Engineer: This site on FliS, a bacterial flagellar secretion chaperone, mixes hydrophobic helical surface with charged side chains and loops. A binder has to cover the greasy parts without burying polar groups unpaired. Ours is a nanobody, with both chains numbered sequentially rather than by antibody convention.

The target sequence: MNTMKEANMRPSMYRNNVNKYAAVQNEAALEDASPHKLIQMLMSGFLMRVNAAKGAIDRGDFEGKSEQISKAIAIVGGLTDGLNAEEGGEIAENLSNLYSYINNRLFQASSENDIAILDEVAGLMRELKEAWDAIPERYL

The starting nanobody: QLQLVESGGGLVQAGGSMRLSCAASGSIAHYYMGWHRQAPGKQRELVAAISDDVGLYDDSVKGRFTISRDNTKNTVYLQMNSLKVEDTAVYYCARHEFGSGERAYWGQGTQVTVSS

A model of the two together, with the target as the first chain:
Amino acid sequence: MNTMKEANMRPSMYRNNVNKYAAVQNEAALEDASPHKLIQMLMSGFLMRVNAAKGAIDRGDFEGKSEQISKAIAIVGGLTDGLNAEEGGEIAENLSNLYSYINNRLFQASSENDIAILDEVAGLMRELKEAWDAIPERYL
Amino acid sequence: QLQLVESGGGLVQAGGSMRLSCAASGSIAHYYMGWHRQAPGKQRELVAAISDDVGLYDDSVKGRFTISRDNTKNTVYLQMNSLKVEDTAVYYCARHEFGSGERAYWGQGTQVTVSS
């Protein structure tokens, strides 16, 4: 499998992709409940879990680290499950690839207790969350 | 057709605690179950969600509210501690459906009133 596409996505491309996807997703969900808040909470929860895993590694609590990383992976699963390929097209596919990359890196961080990898995935998610949070109110 | 029934609401003094329950007529396993609230004149807002054993919270309730579930009873709980007057609302349980055009299933709500 070739992962160069996922690894080479620039932060500005993430933000642009997130804005376009959010507009499509919120339009599709207008008649029921907006997914915007749930996705905000997923992204915030991911960042909190990754931060807790870094703290656990710093303390030598490797069982606690594994628990937090497992929960972070589950959150990414929820983000992936929330993608709407029919409405999102290539943008949803790009996000799915990014989420898959993040999960692969989390497995590696857990195996190696590598805080630098945790910093990498937190940075990626923070960029996504910033774009998601900045969606104009008229689209909500 | 899935039915969700909330219970446990009522009147409580500020600083107090209350536990809400949501009984589902069908499986809640592998779904995001959520607690939403709607204060008078406000839009309904998601305050907590859970899938498997991962709880997620709005910033306004973090550290005070805990969502949990018991899949064997098809029941979701919301433990609310350190309640504030601003927590006064009708609380709704929902089973969120991810996917193309899917709708959430909603309960009828339970009133929580926090008095100062």

Analyst: All structures and binding effects here are computed, not measured. Each variant is compared with the parent sequence, meaning the best design so far.

Engineer: Does E102->Y make the nanobody a weaker predicted binder?

Analyst: No, a much stronger one in the prediction. In CDR3, E102 only grazes target D32. Y102 lies against target A29, A33, S34 and P35, and forms a backbone-to-backbone hydrogen bond with target L30. The pose shifts, adding contacts that include a hydrogen bond from binder Y32 to the backbone of target G78. A ring probably suits these small residues better than a carboxylate does. Y102 joins the parent sequence.

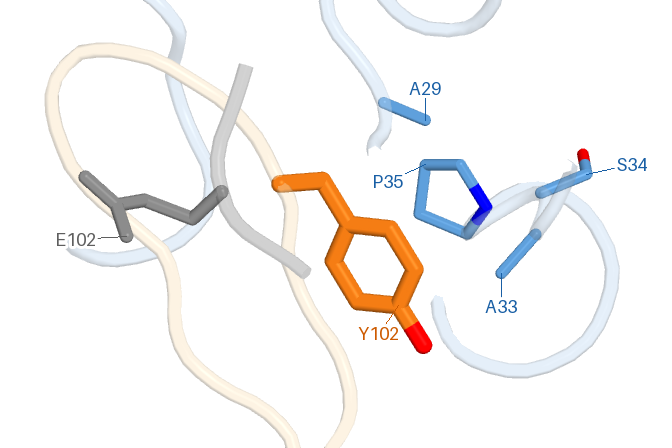
E102->Y beside target A29, A33, S34 and P35, with the old binder laid onto the new pose, the old side chain gray, the new one orange and target residues blue. Dashes in these pictures mark polar contacts in a single prediction; the text counts only contacts that most of the models share.

Engineer: With D58->F, would you expect a stronger or weaker binder?

Analyst: Much weaker, as modelled. D58 in CDR2 packs against target K37 and forms a salt bridge with it. Phenylalanine cannot pair with that charge, which may be why the variant has no reliable pose. D58 stays.

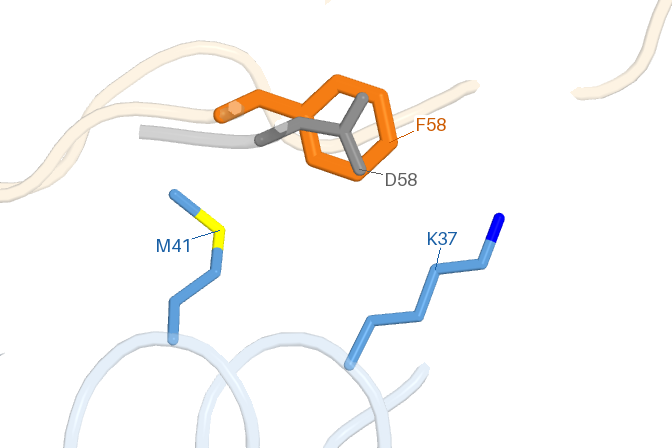
D58->F beside target K37 and M41.

Engineer: Comment on whether Y32->A with D58->Q favours or disfavours binding.

Analyst: The pair strongly disfavours predicted binding. In the parent sequence, Y32 of CDR1 touches target L38, L42 and G78, while binder D58 pairs with target K37. The variant cannot be placed with confidence. Losing either the ring or the charge could be responsible, and neither substitution is kept.

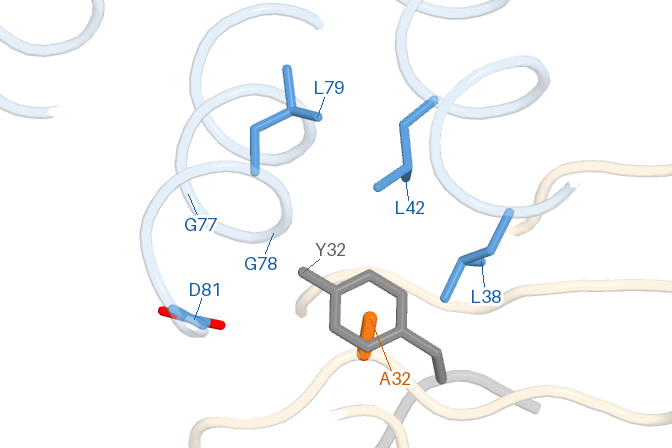
Y32->A near target L38, L42, G78 and D81.

Engineer: Tell me what S100->K does to affinity for the target.

Analyst: It lowers predicted affinity. S100 in CDR3 brushes target A28, N84, E86 and E87, yet lysine finds no lasting partner despite those acids. The pose shifts and binder F98 loses target P35, so the cost may be indirect. Serine stays.

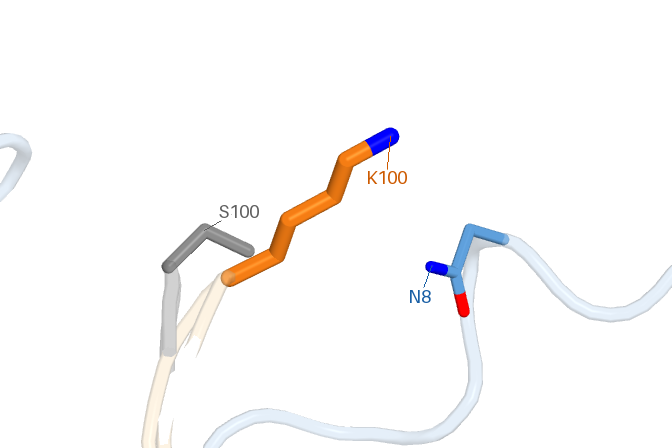
S100->K with target N8, the old binder laid onto the new pose.

Engineer: Would V54->L with Y102->F disrupt binding?

Analyst: Yes, predicted binding is badly disrupted. In a shifted pose, CDR2 position 54 leaves target K71 and I75 for G45 and R49. F102 reaches target Q25, P35, L38, I39 and G82 but lacks the backbone bond to L30. Binder Y32 loses target L38 and G78. Binder D53 gains salt bridges to target R49 and K71, though it also approaches the like charge of E67. The two effects cannot be separated here, and both substitutions are dropped.

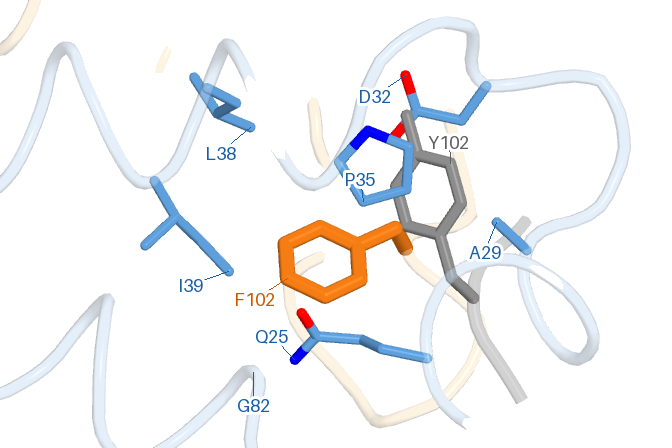
Y102->F among target Q25, P35, L38, I39 and G82.

Engineer: Describe the change in predicted affinity resulting from D58->E.

Analyst: Predicted affinity falls. Glutamate keeps the salt bridge to target K37 but loses the packing against it, and binder Y32 loses its hydrogen bond to target G78. Charge alone seems insufficient, with the shorter aspartate fitting better. D58 remains.

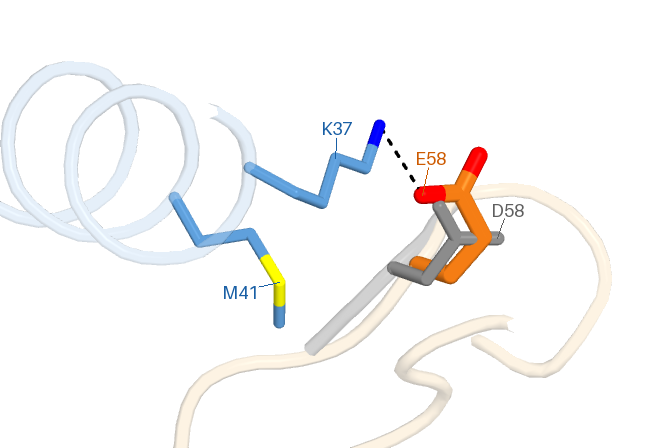
D58->E beside target K37 and M41.

Engineer: Does S100->Q with Y102->H weaken predicted binding?

Analyst: Yes, it is predicted to be far weaker. No dependable pose emerges to compare with the light contacts of binder S100 or the broad packing of Y102. The smaller, more polar histidine may cover the target around P35 poorly, but glutamine could contribute too. Neither is kept.

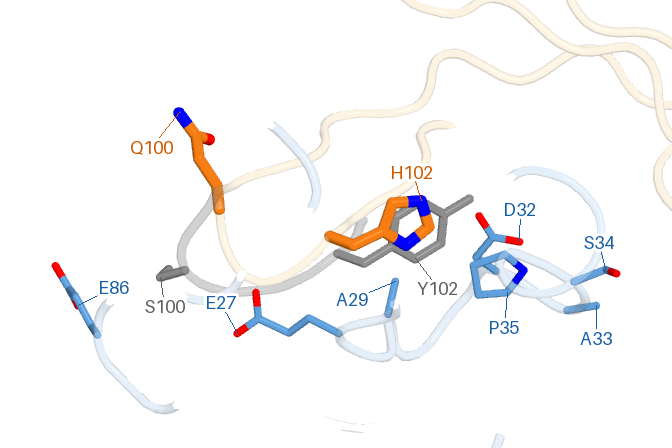
Y102->H and S100->Q near target A29, A33, S34, P35 and E86.

Engineer: If V54->W were made, would you expect a stronger or weaker binder?

Analyst: Far weaker, by prediction. Tryptophan retains valine's contacts with target K71 and I75 and adds R49, while binder W106 gains target A33. However, binder Y32 loses target L38 and G78, including the hydrogen bond. The L54 variant shows the same losses, suggesting that bulk here unsettles CDR1. Valine stays.

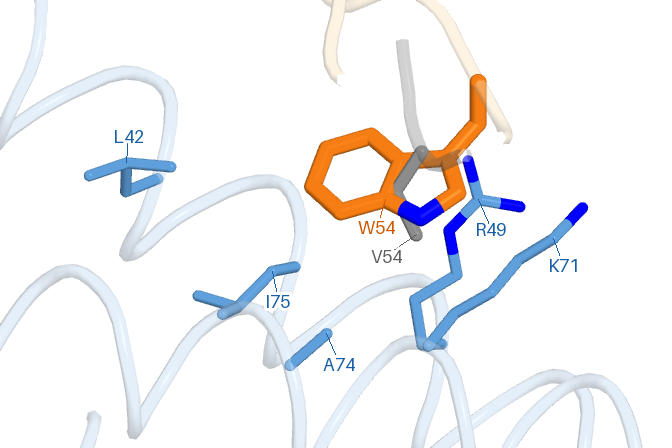
V54->W among target L42, R49, K71, A74 and I75.

Engineer: Does S51->V favour or disfavour binding?

Analyst: It favours predicted binding. S51 in CDR2 has no steady partner, whereas valine rests on target L42, plausibly extending the hydrophobic contact. Binder Y32 gives up target L38 and L42 and gains a hydrogen bond to target D81. V51 joins Y102 in the parent sequence.

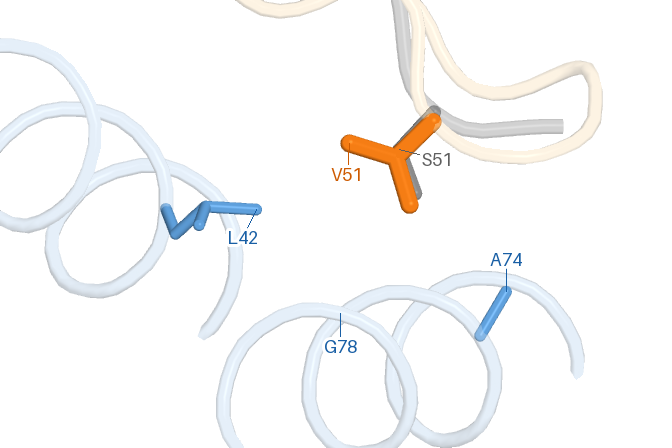
S51->V near target L42, A74 and G78.

Engineer: What does Y102->F alone do to affinity?

Analyst: It lowers computed affinity. Phenylalanine keeps target A29 and P35, trades A33 and S34 for Q25 and G82, and loses the bond to L30. Since that bond joins two backbones, the missing hydroxyl probably matters indirectly, through how the residue sits. Tyrosine stays.

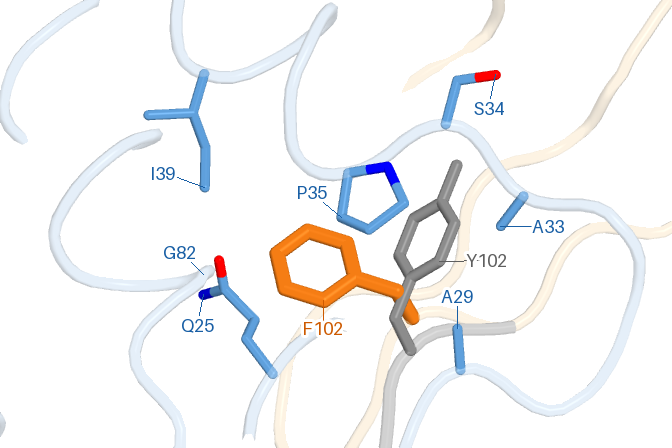
Y102->F among target Q25, A29, A33, S34, P35 and G82.

Engineer: Would Y102->W disrupt binding?

Analyst: No, predicted binding looks undisturbed. Tryptophan also leaves target A33 and S34, but preserves the L30 backbone bond. It touches target Q25, A29, P35, L38, I39 and G82, and hydrogen-bonds to the G82 backbone. A large ring together with the L30 bond seems to be what counts. With no clear gain, the parent sequence keeps Y102.

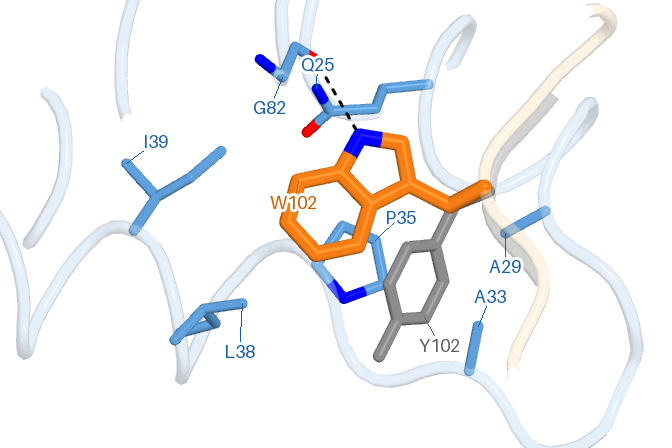
Y102->W among target Q25, A29, P35, L38, I39 and G82.

Engineer: How does predicted affinity change with Y32->I and A104->V?

Analyst: Predicted affinity rises. Binder position 32 exchanges its packing and hydrogen bonds at target G78 and D81 for nonpolar contact with L38. In CDR3, A104 only skims target E31 and A33, while valine settles against A33. Binder V51 also gains target I75. Better hydrophobic fit may outweigh the lost bonds, though neither substitution can be credited alone. Both enter the parent sequence.

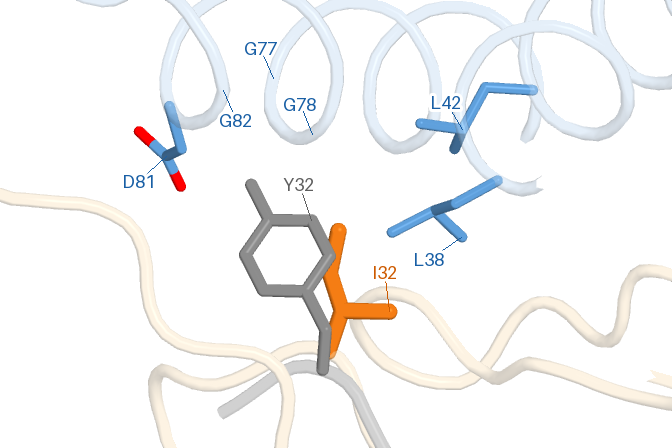
Y32->I near target L38, L42, G78 and D81.

Engineer: Does A29->S in the nanobody make it a weaker predicted binder?

Analyst: No, modelled binding is essentially unchanged. Neither alanine nor serine at this CDR1 position makes lasting contact with the target, so the hydroxyl presumably has little to affect. Alanine stays.

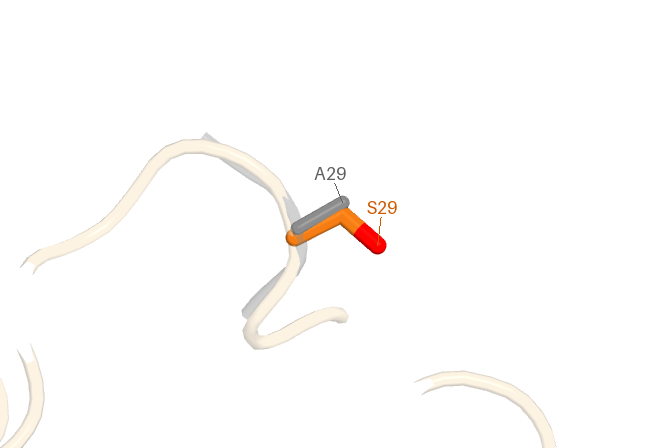
Binder A29->S, with no target residue close enough to draw.

Engineer: With D52->R and Y102->V, would you expect a stronger or weaker binder?

Analyst: Weaker, as predicted. In CDR2, arginine leans on target A74, which D52 hardly reaches. V102 keeps target A29 and the L30 backbone bond but loses A33, S34 and P35, and binder F98 loses target D81. The backbone bond may be insufficient without a ring's coverage, although arginine's share is unknown. Neither is kept.

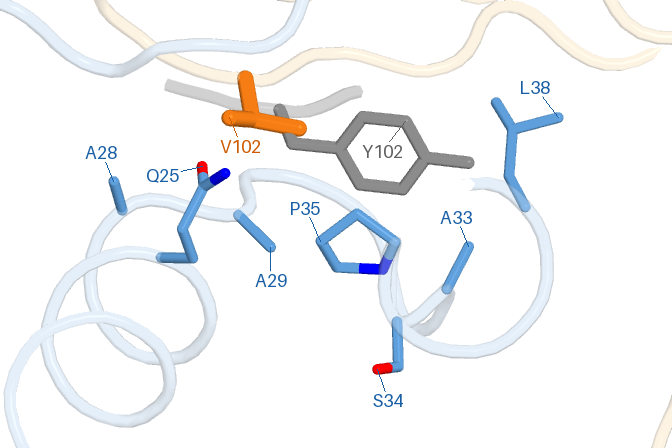
Y102->V near target A29, A33, S34 and P35.

Engineer: Comment on whether I32->L with G55->Y favours binding.

Analyst: It strongly disfavours computed binding. L32 adds target L42 to the L38 contact. G55 in CDR2 lightly touches target R49, but tyrosine finds no stable partner. The pose shifts: binder Y31 and H36 gain target D81 and S34 respectively, while binder L46 loses target K37 and binder V51 loses target L42 and I75. Those losses may explain the fall, and either substitution could cause them. Both are dropped.

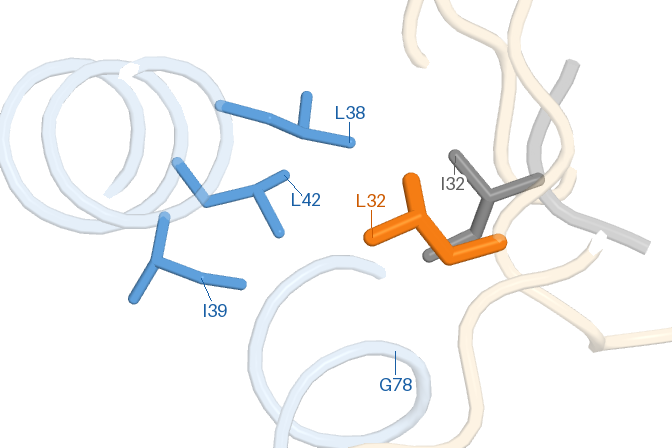
I32->L beside target L38, I39, L42 and G78.

Engineer: Tell me what R103->K does to affinity.

Analyst: It leaves predicted affinity about the same. Both residues lie against target L30 from CDR3, so either long side chain appears adequate. The parent sequence retains arginine.

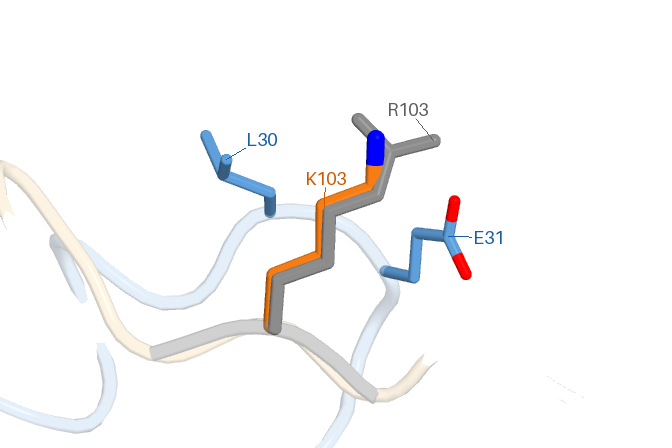
R103->K beside target L30 and E31.

Engineer: Would H96->D disrupt binding?

Analyst: Yes, severely, according to the prediction. H96 in CDR3 sits against target L38, and the aspartate variant yields no trustworthy pose. Replacing a ring with a charge beside leucine probably loses packing and adds a desolvation cost. Histidine stays.

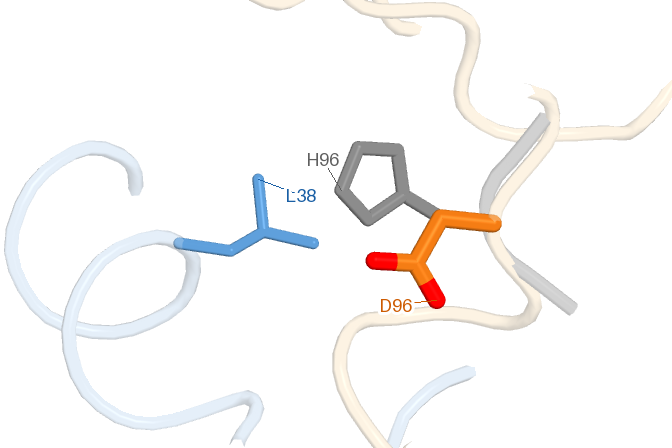
H96->D beside target L38, the variant laid onto the earlier design's pose.

Engineer: Describe the change in predicted affinity from L56->V with F98->T.

Analyst: Predicted affinity holds steady. In CDR2, valine keeps leucine's contacts with target M41, L42 and I75. In CDR3, threonine loses phenylalanine's packing against target P35, L38 and D81, but retains G82 and hydrogen-bonds to the D81 backbone. That bond may offset the lost packing, though neither substitution is seen alone. The parent sequence is unchanged.

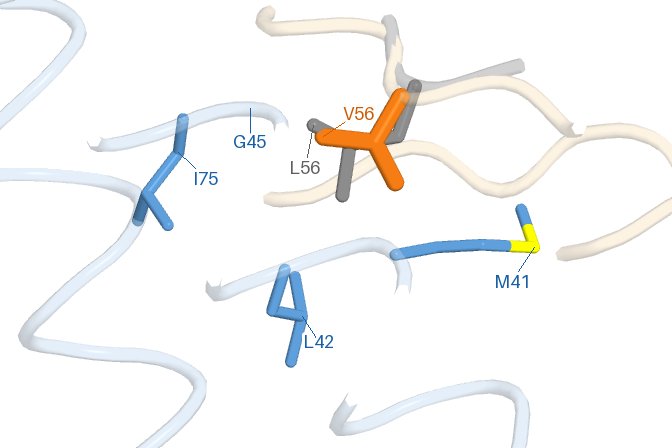
L56->V among target M41, L42, G45 and I75.

Engineer: Which design ranks highest overall?

Analyst: The one carrying Y32->I, S51->V, E102->Y and A104->V. Its predicted binding is far better than the starting nanobody's, and its interface is modelled with confidence.

Its sequence: QLQLVESGGGLVQAGGSMRLSCAASGSIAHYIMGWHRQAPGKQRELVAAIVDDVGLYDDSVKGRFTISRDNTKNTVYLQMNSLKVEDTAVYYCARHEFGSGYRVYWGQGTQVTVSS

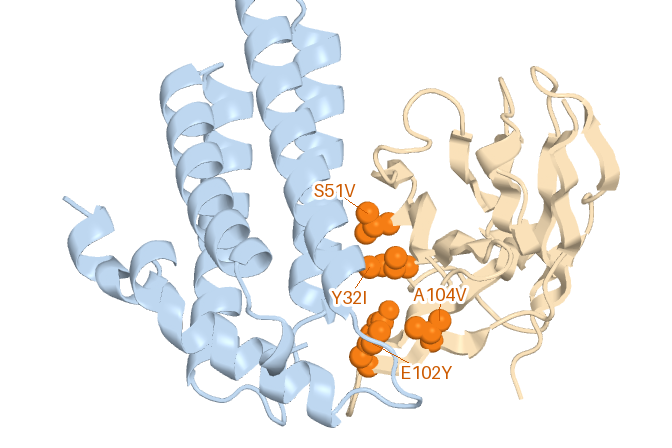
The whole final complex, with the target pale blue, the binder pale orange and side chains that differ from the start as orange spheres.

Engineer: What does this target want from a binder?

Analyst: The predictions favour modestly sized hydrophobic side chains over target L38, M41, L42 and I75, supplied by binder I32, V51, V54, L56 and framework L46. Beside that patch they favour aspartate at binder 58, paired with target K37, and retaining binder H96 against target L38.

At binder 102 they favour tyrosine or tryptophan, covering target A29 and P35 while the backbone bonds to target L30. Binder V104 against target A33 is favoured in combination with I32. There is latitude for serine at binder 29, lysine at 103, and valine at 56 together with threonine at 98.

The predictions argue against extra bulk at binder 54, aspartate at 96, lysine at 100, and replacing D58, even with glutamate. Added contacts do not guarantee better predicted binding, especially when CDR1 or CDR2 loses its hold on the target's helices.